The binder covers a two-part surface on ATP synthase subunit delta from Alphaproteobacteria: an extended stretch near the N-terminus, and a neighboring helical face where hydrophobic side chains lie among charged ones. The binder is a nanobody (VHH) of 126 residues. All structures and binding effects described here come from computation, not from measurement.

Target sequence: MASEKLTISGLAGRYAVALFDLAKEANALDDVAKDLATLEALLNESAELSNLTQSPIFSREQQGKAMAAVAEKAGLGKLVQNFVAVVANNRRLDQLKNIIKEFSRQLAHHKGEVNASVVTAHKLSDEQLDALKAKLKSMVGSDVNVETEVDESLLGGMVVNIGSRMIDSSLKTKLANLEESMKEVG

Starting binder sequence: EVQLVESGGGVVQPGGSLRLSCAASGFAIGDYDMYWYRQAAGIERELIASINIIGLARYVDSVKGRFTISRDNSENTMYLQMNSLRAEDTGLYYCARDARDPDDFIVSGSVPGLYWGQGTLVTVSS

A model of the two together, with the target as the first chain:
């Protein structure tokens, strides 16, 4: 049967797993998550910082010194400062946003949260969305983070995709039954 | 092509030391999690040490404090320094690399496939 496993993407995922393991051993998962959120905000808000991490015109030494200064001034903890220095030394600062994203996915997985993607032909009302979340929570046994999209090419019903691999075999059967019952609407 | 070539094995007395090398080609050793395994007669290969992409080393209890894993990315080589060797350390020592490409998805909790070297024999006897 398909296993309840987290899929972590590529090279950025390898860095994120390494950081996650280190943070978990140090009992610093929440502190690291907070620091990474600060760093992500800086990367999104500063074109200069974003360019520093993306542009090939900067040397590894230039990138490393600049990032160390930014991390210290932003008040990031030592664990994250050291991690960023390693990423810079390995010439992977261009992956930093992706690494942060993958860390967040692994942290959500660790907390037992399940992500679900729901595609419908028509926008769900707030009441319909709440009912869907309650049904999914009942089926999954934990909180579900639901992201919705509208695809008007659907004739009716909905498509439910679970992005998390934390689903046991009995849940897969319940999801299959739910999806099957929805074909009768369209 | 991915190749891993171990060397440095030999015969050593109890209490002695050896340094194993794993020369890698076909990939940059610093982009992968790397491993040392050993296989004693009649036993399945066992993981003894690992070093991850950020250089964090892990050891099983039986070798902790006696063995040190390291790597030199500029020479594309991984090492295992083995000190205070014991008779039970006798076996065939393999280096291994995670078989997944850097861009592949990593499924949490899965056992990765591995690329293996040919092994180098370590014999600890008086």
């Amino acid at each position: 049967m398909a296993s309840e496993k987290l899929t972590i993407s590529g090279l950025a995922g390898r860095y994120a797993v390494a950081l996650f393991d280190l943070a978990k051993e140090a009992n610093a998962l929440d502190d690291v998550a907070k620091d990474l959120a600060t760093l992500e905000a800086l990367l999104n808000e500063s074109a200069e910082l974003s360019n520093l991490t993306q542009s090939p015109i900067f040397s590894r030494e230039q990138q490393g010194k600049a990032m160390a200064a930014v991390a210290e001034k932003a008040g990031l903890g030592k664990l994250v400062q050291n991690f960023v220095a390693v990423v810079a030394n390995n010439r992977r600062l261009d992956q930093l946003k992706n690494i942060i994203k993958e860390f967040s996915r692994q942290l959500a997985h660790h907390k037992g949260e399940v992500n679900a993607s729901v595609v419908t032909a028509h926008k769900l009302s707030d009441e319909q969305l709440d009912a869907l979340k309650a049904k999914l929570k009942s089926m999954v046994g934990s909180d579900v983070n639901v992201e919705t999209e509208v695809d008007e090419s659907l004739l009716g019903g909905m498509v439910v995709n679970i992005g998390s691999r934390m689903i046991d075999s009995s849940l897969k059967t319940k999801l299959a039954n739910l999806e099957e019952s929805m074909k009768e609407v369209g | 092509e991915v190749q891993l070539v171990e060397s440095g094995g030999g015969v050593v007395q109890p209490g002695g030391s050896l340094r194993l090398s794993c020369a890698a080609s076909g990939f940059a050793i610093g982009d992968y999690d790397m491993y040392w395994y050993r296989q004693a007669a009649g036993i399945e290969r066992e993981l003894i040490a690992s070093i991850n992409i950020i250089g964090l080393a892990r050891y099983v209890d039986s070798v902790k404090g006696r063995f040190t894993i390291s790597r030199d990315n500029s020479e594309n080589t991984m090492y295992l320094q083995m000190n205070s060797l014991r008779a039970e350390d006798t076996g065939l020592y393999y280096c291994a690399r995670d078989a997944r490409d850097p861009d592949d998805f990593i499924v949490s909790g899965s056992v990765p496939g591995l690329y293996w070297g040919q092994g180098t024999l370590v014999t600890v006897s008086s």

Residues are numbered sequentially along each chain, not by an antibody scheme. In the starting design, CDR2 lies on the helices, with binder Ile53 against target Arg14 and Tyr15, and binder Ile54 against target Tyr15, Ala18, Phe83 and Val86. Binder Asp31, Arg58 and Asp98 form salt bridges with target Arg92, Glu25 and Arg14, respectively. CDR3 follows the target's extended stretch from Lys5 to Leu11. Each variant makes one or more swaps in the best binder so far, called the working design, and is compared with it.

## Variant 1: Ile53→Leu

Binder Ile53, which rests on target Arg14 and Tyr15, is swapped for its isomer leucine. Predicted binding of the target remains comparable, and the working design is unchanged. Leucine keeps both contacts, and its backbone hydrogen-bonds to target Asn90. The two aliphatic shapes seem to fill this space about equally well.

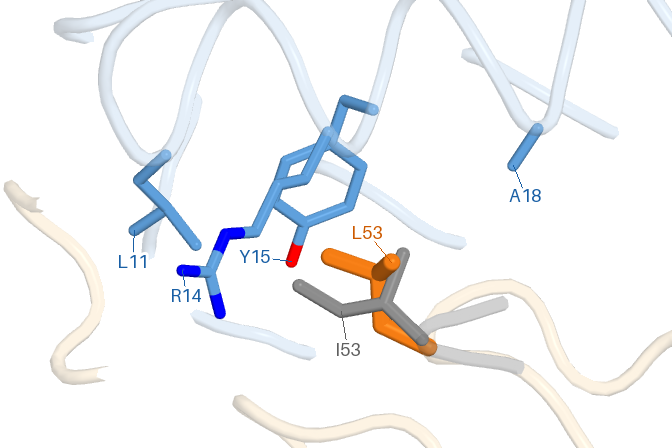
Ile53→Leu is shown near target Leu11, Arg14, Tyr15 and Ala18, with the old side chain gray, the new one orange and target residues blue. Here and below, any dashes link polar atoms that lie close in one sampled model; the text counts only contacts that most of the models share.

## Variant 2: Asp103→Ile and Ser108→Asn

Both swaps fall in CDR3, where Asp103 only grazes target Gly10 and Ser108 lightly touches target Lys5 and Leu6. Their computed effect on binding is detrimental, and neither is kept. No reliable pose emerges, so contacts cannot explain the loss, and neither swap can be blamed alone.

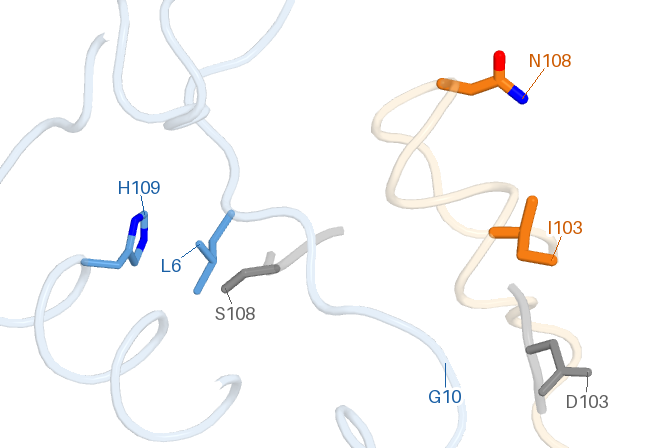
Asp103→Ile and Ser108→Asn are overlaid on the earlier design's pose, with target Leu6, Gly10 and His109.

## Variant 3: Ile106→Tyr

In CDR3, Ile106 pairs its backbone with that of target Ile8 and packs against target Ile8 and Arg14. What is modeled here is a swap to tyrosine, and it appears to enhance binding, so Tyr106 is carried forward. Tyrosine keeps the backbone bond and the Ile8 packing, though not the Arg14 contact in this model, and binder Ser108 now also meets target Ile8. The larger ring may seat the loop better along the target strand.

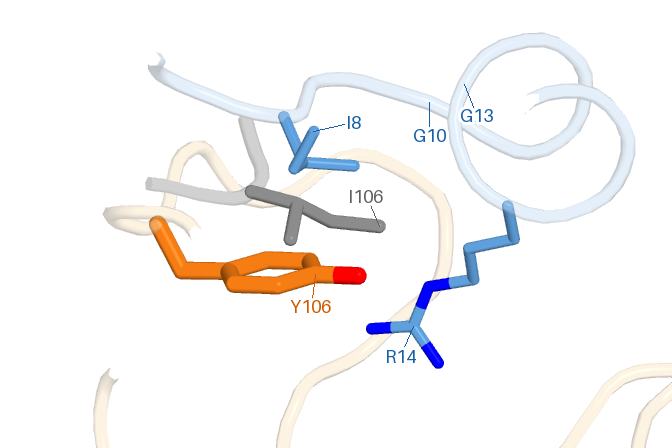
Ile106→Tyr is shown with target Ile8, Gly10, Gly13 and Arg14.

## Variant 4: Ile53→Asn

Asparagine replaces the CDR2 isoleucine that lies against target Arg14 and Tyr15. For the binder in complex with the target, this is predicted to be a strongly affinity-reducing change, and Ile53 stays. The variant cannot be placed with confidence. A polar amide is probably a poor substitute for hydrocarbon beside the tyrosine ring and the aliphatic part of the arginine.

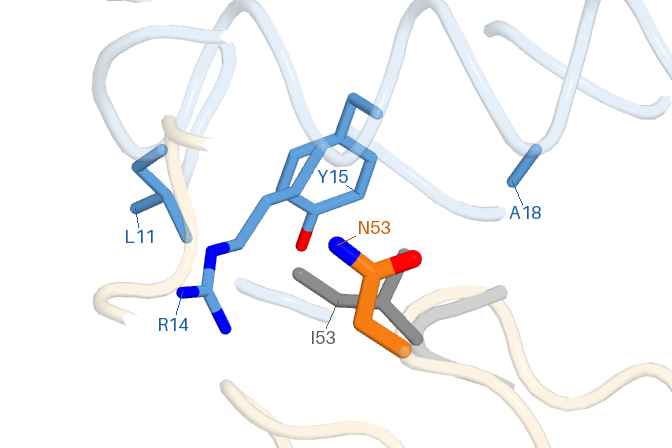
Ile53→Asn is overlaid on the earlier design's pose, with target Leu11, Arg14, Tyr15 and Ala18.

## Variant 5: Asp101→Gly

Asp101 in CDR3 hydrogen-bonds through its backbone to target Arg14. After the swap to glycine, the binder is expected to hold the target about as tightly as the working design does, and Asp101 is retained. Glycine hardly reaches Arg14, while a backbone bond with target Gly10 passes from binder Pro102 to Asp104. The loop seems able to compensate by rearranging.

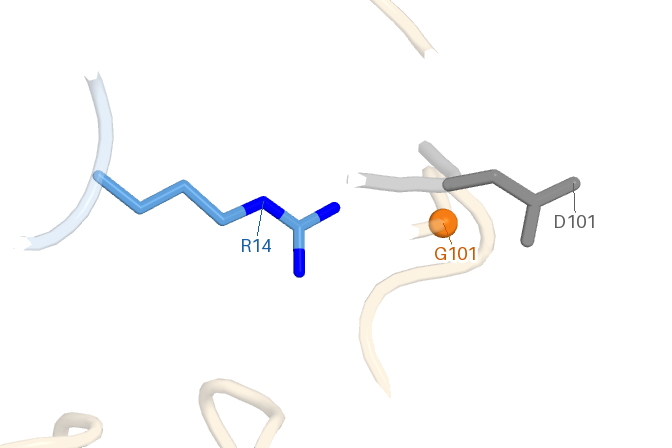
Asp101→Gly is shown beside target Arg14.

## Variant 6: Leu56→Thr

Leu56 in CDR2 makes only glancing contact with target Leu22 and Glu25. Predicted binding improves after the swap to threonine, which joins the working design. Thr56 has no persistent contact with the target, so contacts do not explain the gain. A smaller, more polar residue may simply suit the edge of the interface.

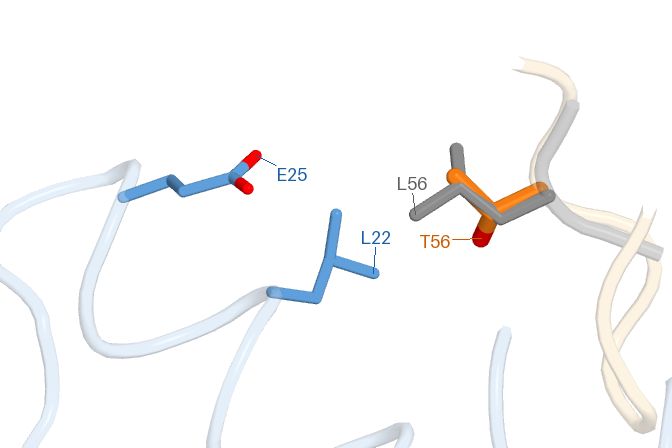
Leu56→Thr is shown with target Leu22 and Glu25.

## Variant 7: Arg58→Asn

Binder Arg58 forms the CDR2 salt bridge to target Glu25. The modeled effect of swapping it for asparagine is detrimental, and arginine stays. Asn58 finds no lasting partner on the target, presumably because it has neither the reach nor the positive charge to engage the glutamate.

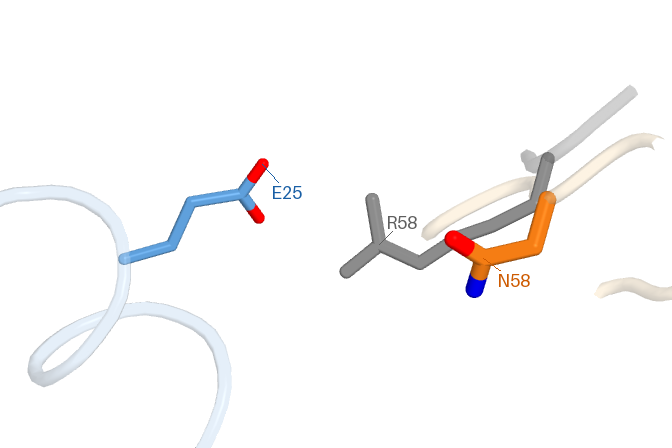
Arg58→Asn is shown with target Glu25.

## Variant 8: Tyr106→Gln

In the working design, Tyr106 shares a backbone bond with target Ile8 and lies against both Ile8 and Arg14. Glutamine is modeled in its place and appears to impair binding, so tyrosine is retained. Gln106 holds no steady contact, and the binder shifts on the target. Binder Arg100 and Asp101 lose their backbone bonds to target Arg14, while in CDR1, Asp31 meets target Leu11 and Arg14, and Tyr32 meets Arg14. A large, mostly nonpolar side chain at position 106 probably helps keep CDR3 in register.

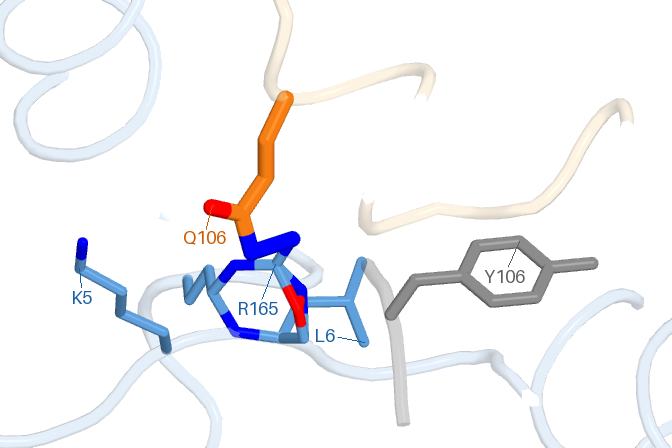
Tyr106→Gln is shown with the old binder overlaid on the new pose, near target Lys5, Leu6 and Arg165.

## Variant 9: Asp104→Tyr and Phe105→Tyr

In CDR3, Asp104 bonds backbone to backbone with target Gly10, and Phe105 covers target Thr7 and Ser9. Changing both to tyrosine is computed to reduce affinity, and the pair is dropped. Tyr104 merely brushes target Ile8, and Tyr105 moves onto that residue. Binder Asp31 gains contact with target Leu11, but binder Asp101 and Ser108 lose their bond to target Arg14 and packing on Ile8, respectively. The added bulk may displace the loop, although the two swaps cannot be separated.

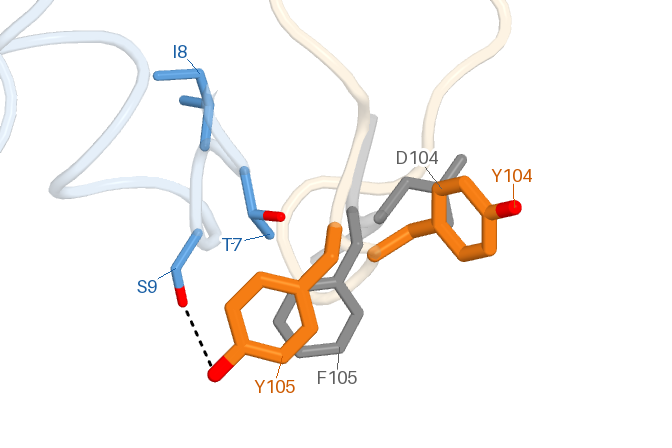
Asp104→Tyr and Phe105→Tyr are shown with target Thr7, Ile8 and Ser9.

## Variant 10: Ile54→Trp and Pro102→Glu

Binder Ile54 nestles among target Tyr15, Ala18, Phe83 and Val86, while binder Pro102 packs against target Leu11 and shares a backbone bond with it. After both swaps, the binder is predicted to hold the target far more loosely than the working design does, and neither is kept. There is no dependable pose to inspect. Tryptophan may overfill the hydrophobic patch, losing proline may slacken CDR3, or both may contribute.

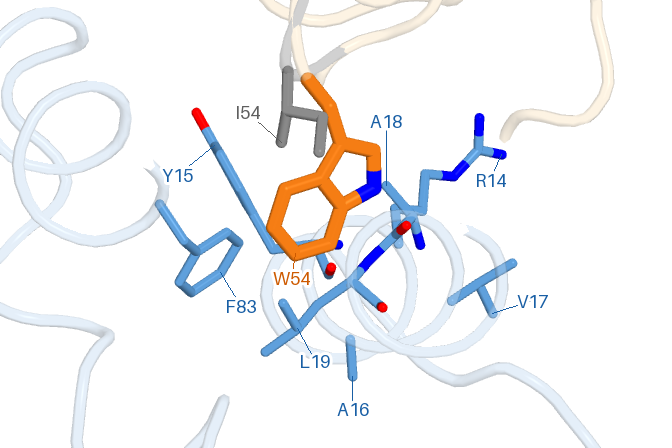
Ile54→Trp is overlaid on the earlier design's pose, with target Arg14 through Leu19 and Phe83.

## Variant 11: Ile53→Trp

Tryptophan takes the place of binder Ile53, next to target Arg14 and Tyr15. Computed binding deteriorates sharply, and the swap is discarded. The model yields no trustworthy placement. The indole is likely too large for this site, which suggests that hydrophobicity alone is not enough.

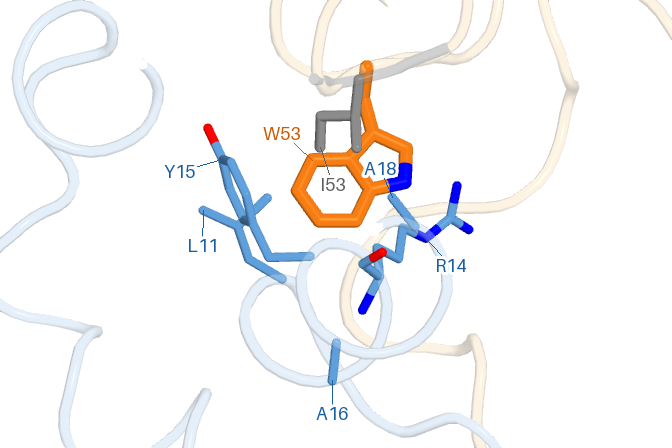
Ile53→Trp is overlaid on the earlier design's pose, with target Leu11, Arg14, Tyr15, Ala16 and Ala18.

## Variant 12: Ile53→Leu

Leucine again replaces binder Ile53 against target Arg14 and Tyr15, now in a binder carrying Thr56 and Tyr106. The predicted effect on binding is neutral, so isoleucine remains. As before, leucine preserves the packing and adds a bond from its backbone to target Asn90, consistent with a site that accepts aliphatic side chains of this size.

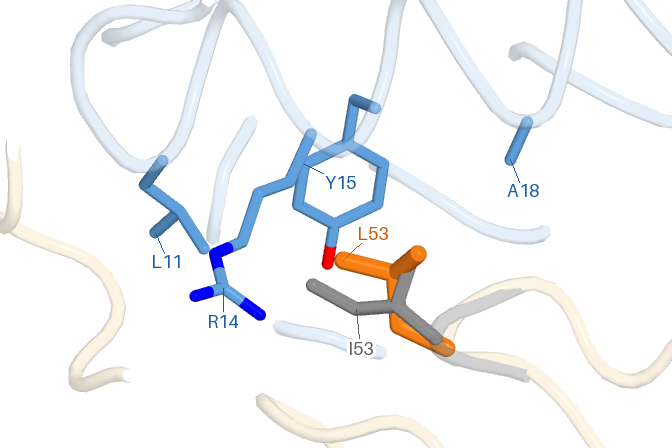
Ile53→Leu is shown with target Leu11, Arg14, Tyr15 and Ala18.

## Variant 13: Phe105→Asp

The ring of binder Phe105 lies over target Thr7 and Ser9. Modeled in this case is a swap to aspartate, which appears to enhance binding and enters the working design. Asp105 still touches both residues and adds a hydrogen bond to the backbone of target Gly10, although binder Arg100 loses its backbone bond to target Arg14. A small hydrogen-bond acceptor plausibly suits this hydroxyl-bearing stretch better than an aromatic ring does.

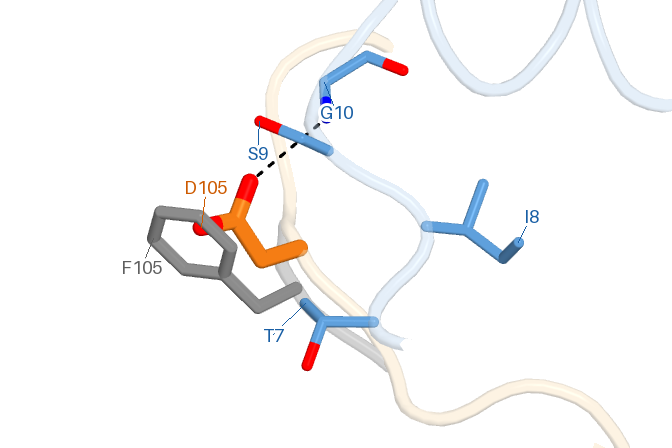
Phe105→Asp is shown with target Thr7, Ile8, Ser9 and Gly10.

## Variant 14: Gly30→Val and Ser108→Ala

Gly30 in CDR1 has no stable target contact, whereas Ser108 in CDR3 pairs its backbone with target Leu6 and rests on Leu6 and Ile8. In the modeled complex, the double swap is an affinity-enhancing change, and both are carried forward. Val30 reaches target Asn90, Ala108 keeps the contacts of the serine, and binder Ile54 gains target Leu22. Extra packing from valine or a better nonpolar match from alanine could be responsible, but neither is tested alone.

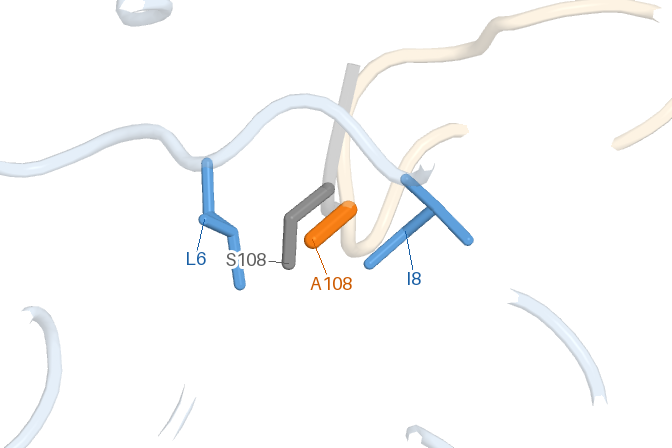
Ser108→Ala is shown with target Leu6 and Ile8.

## Variant 15: Val107→Tyr

Val107 in CDR3 leans on target Lys5. With tyrosine there, the binder is expected to grip the target about as tightly as the working design does, and valine stays. Tyr107 makes the same contact, and its larger ring apparently finds nothing further to engage.

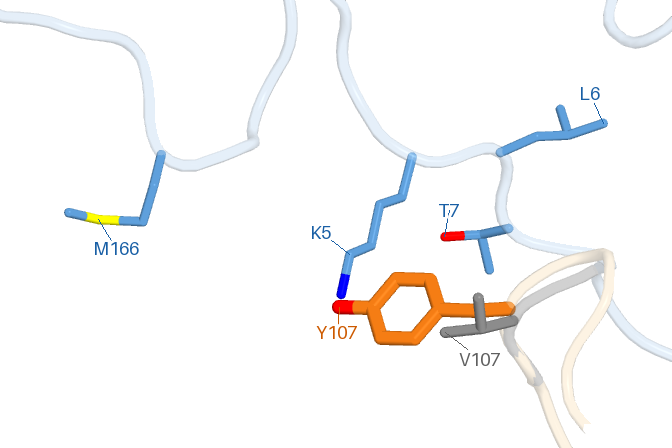
Val107→Tyr is shown with target Lys5, Leu6, Thr7 and Met166.

## Variant 16: Val107→Ile

The same binder valine, beside target Lys5, is lengthened by one carbon to isoleucine. Predicted binding remains comparable, and the swap is not adopted. Ile107 also packs against Lys5, suggesting that this contact depends little on side-chain size.

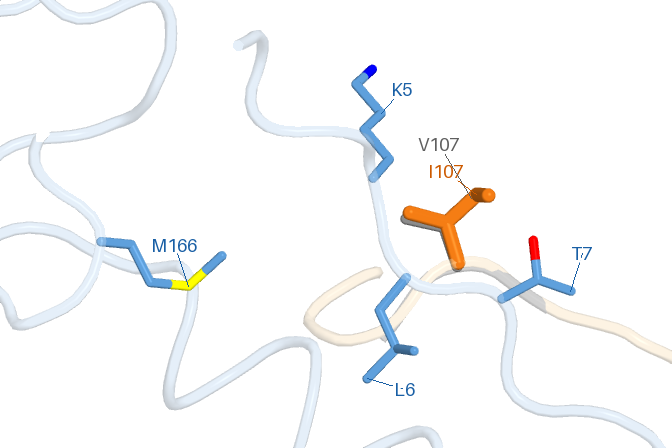
Val107→Ile is shown with target Lys5, Leu6, Thr7 and Met166.

## Variant 17: Ile53→Tyr

Binder Ile53 now has a backbone bond to target Asn90 as well as its packing against target Arg14 and Tyr15. The computed effect of tyrosine is severely detrimental, and isoleucine is retained. Tyr53 keeps all these contacts, so they do not account for the loss, although binder Asp104 gives up its backbone bond with target Gly10. As with tryptophan, an aromatic ring may be too bulky to fit without strain.

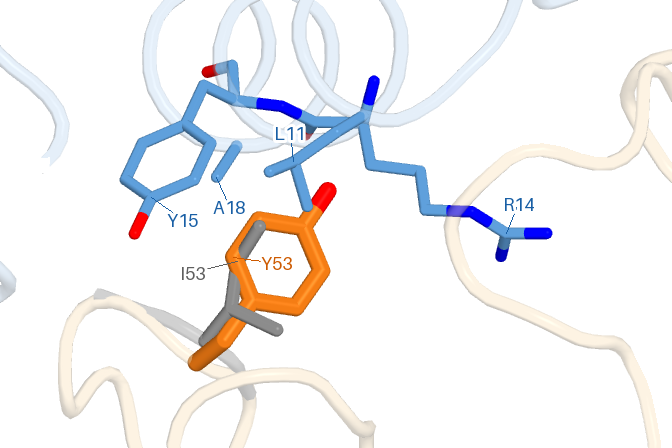
Ile53→Tyr is shown with target Leu11, Arg14, Tyr15 and Ala18.

## The final design

The best design overall is variant 14, which carries Gly30→Val, Leu56→Thr, Phe105→Asp, Ile106→Tyr and Ser108→Ala. It is predicted to bind far better than the starting design, and its interface is modeled with confidence.

Final binder sequence: EVQLVESGGGVVQPGGSLRLSCAASGFAIVDYDMYWYRQAAGIERELIASINIIGTARYVDSVKGRFTISRDNSENTMYLQMNSLRAEDTGLYYCARDARDPDDDYVAGSVPGLYWGQGTLVTVSS

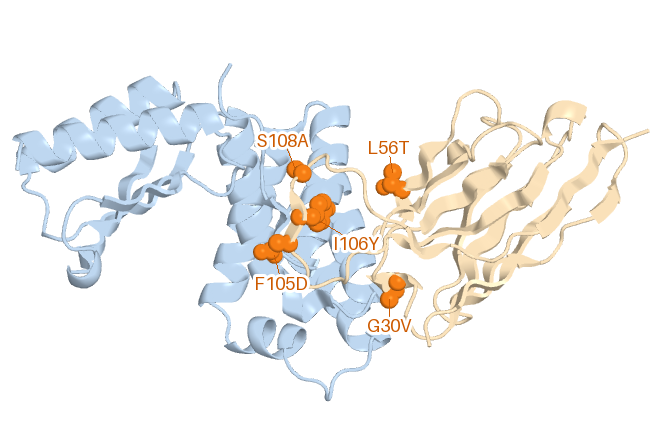
The whole final complex is shown with the target pale blue, the binder pale orange and the side chains that differ from the start as orange spheres.

## What this target wants from a binder

On the helical face, the predictions favor medium-sized aliphatic side chains. Binder position 53 takes isoleucine or leucine against target Arg14 and Tyr15, and binder Ile54 fills the patch of target Tyr15, Ala18, Leu22, Phe83 and Val86. Nearby, the binder does better with arginine at 58, opposite target Glu25, and with threonine at 56. The salt bridges from binder Asp31 and Asp98 persist in the final design but are not tested by any swap.

Along the extended stretch, the predictions favor a CDR3 that bonds backbone to backbone with target Leu6, Ile8, Gly10 and Leu11. Aspartate is the preferred residue at binder position 105, where it hydrogen-bonds to target Ser9 and Gly10, and tyrosine at 106, over target Ile8 and Arg14. Binder Val30 and Ala108 are favored as a pair, while position 107 accepts valine, isoleucine or tyrosine, and 101 tolerates glycine.

The predictions disfavor asparagine or large aromatic rings at binder position 53, loss of the salt bridge at 58, and glutamine at 106. They also disfavor three binder pairs whose members are not judged separately: Ile103 with Asn108, Tyr104 with Tyr105, and especially Trp54 with Glu102.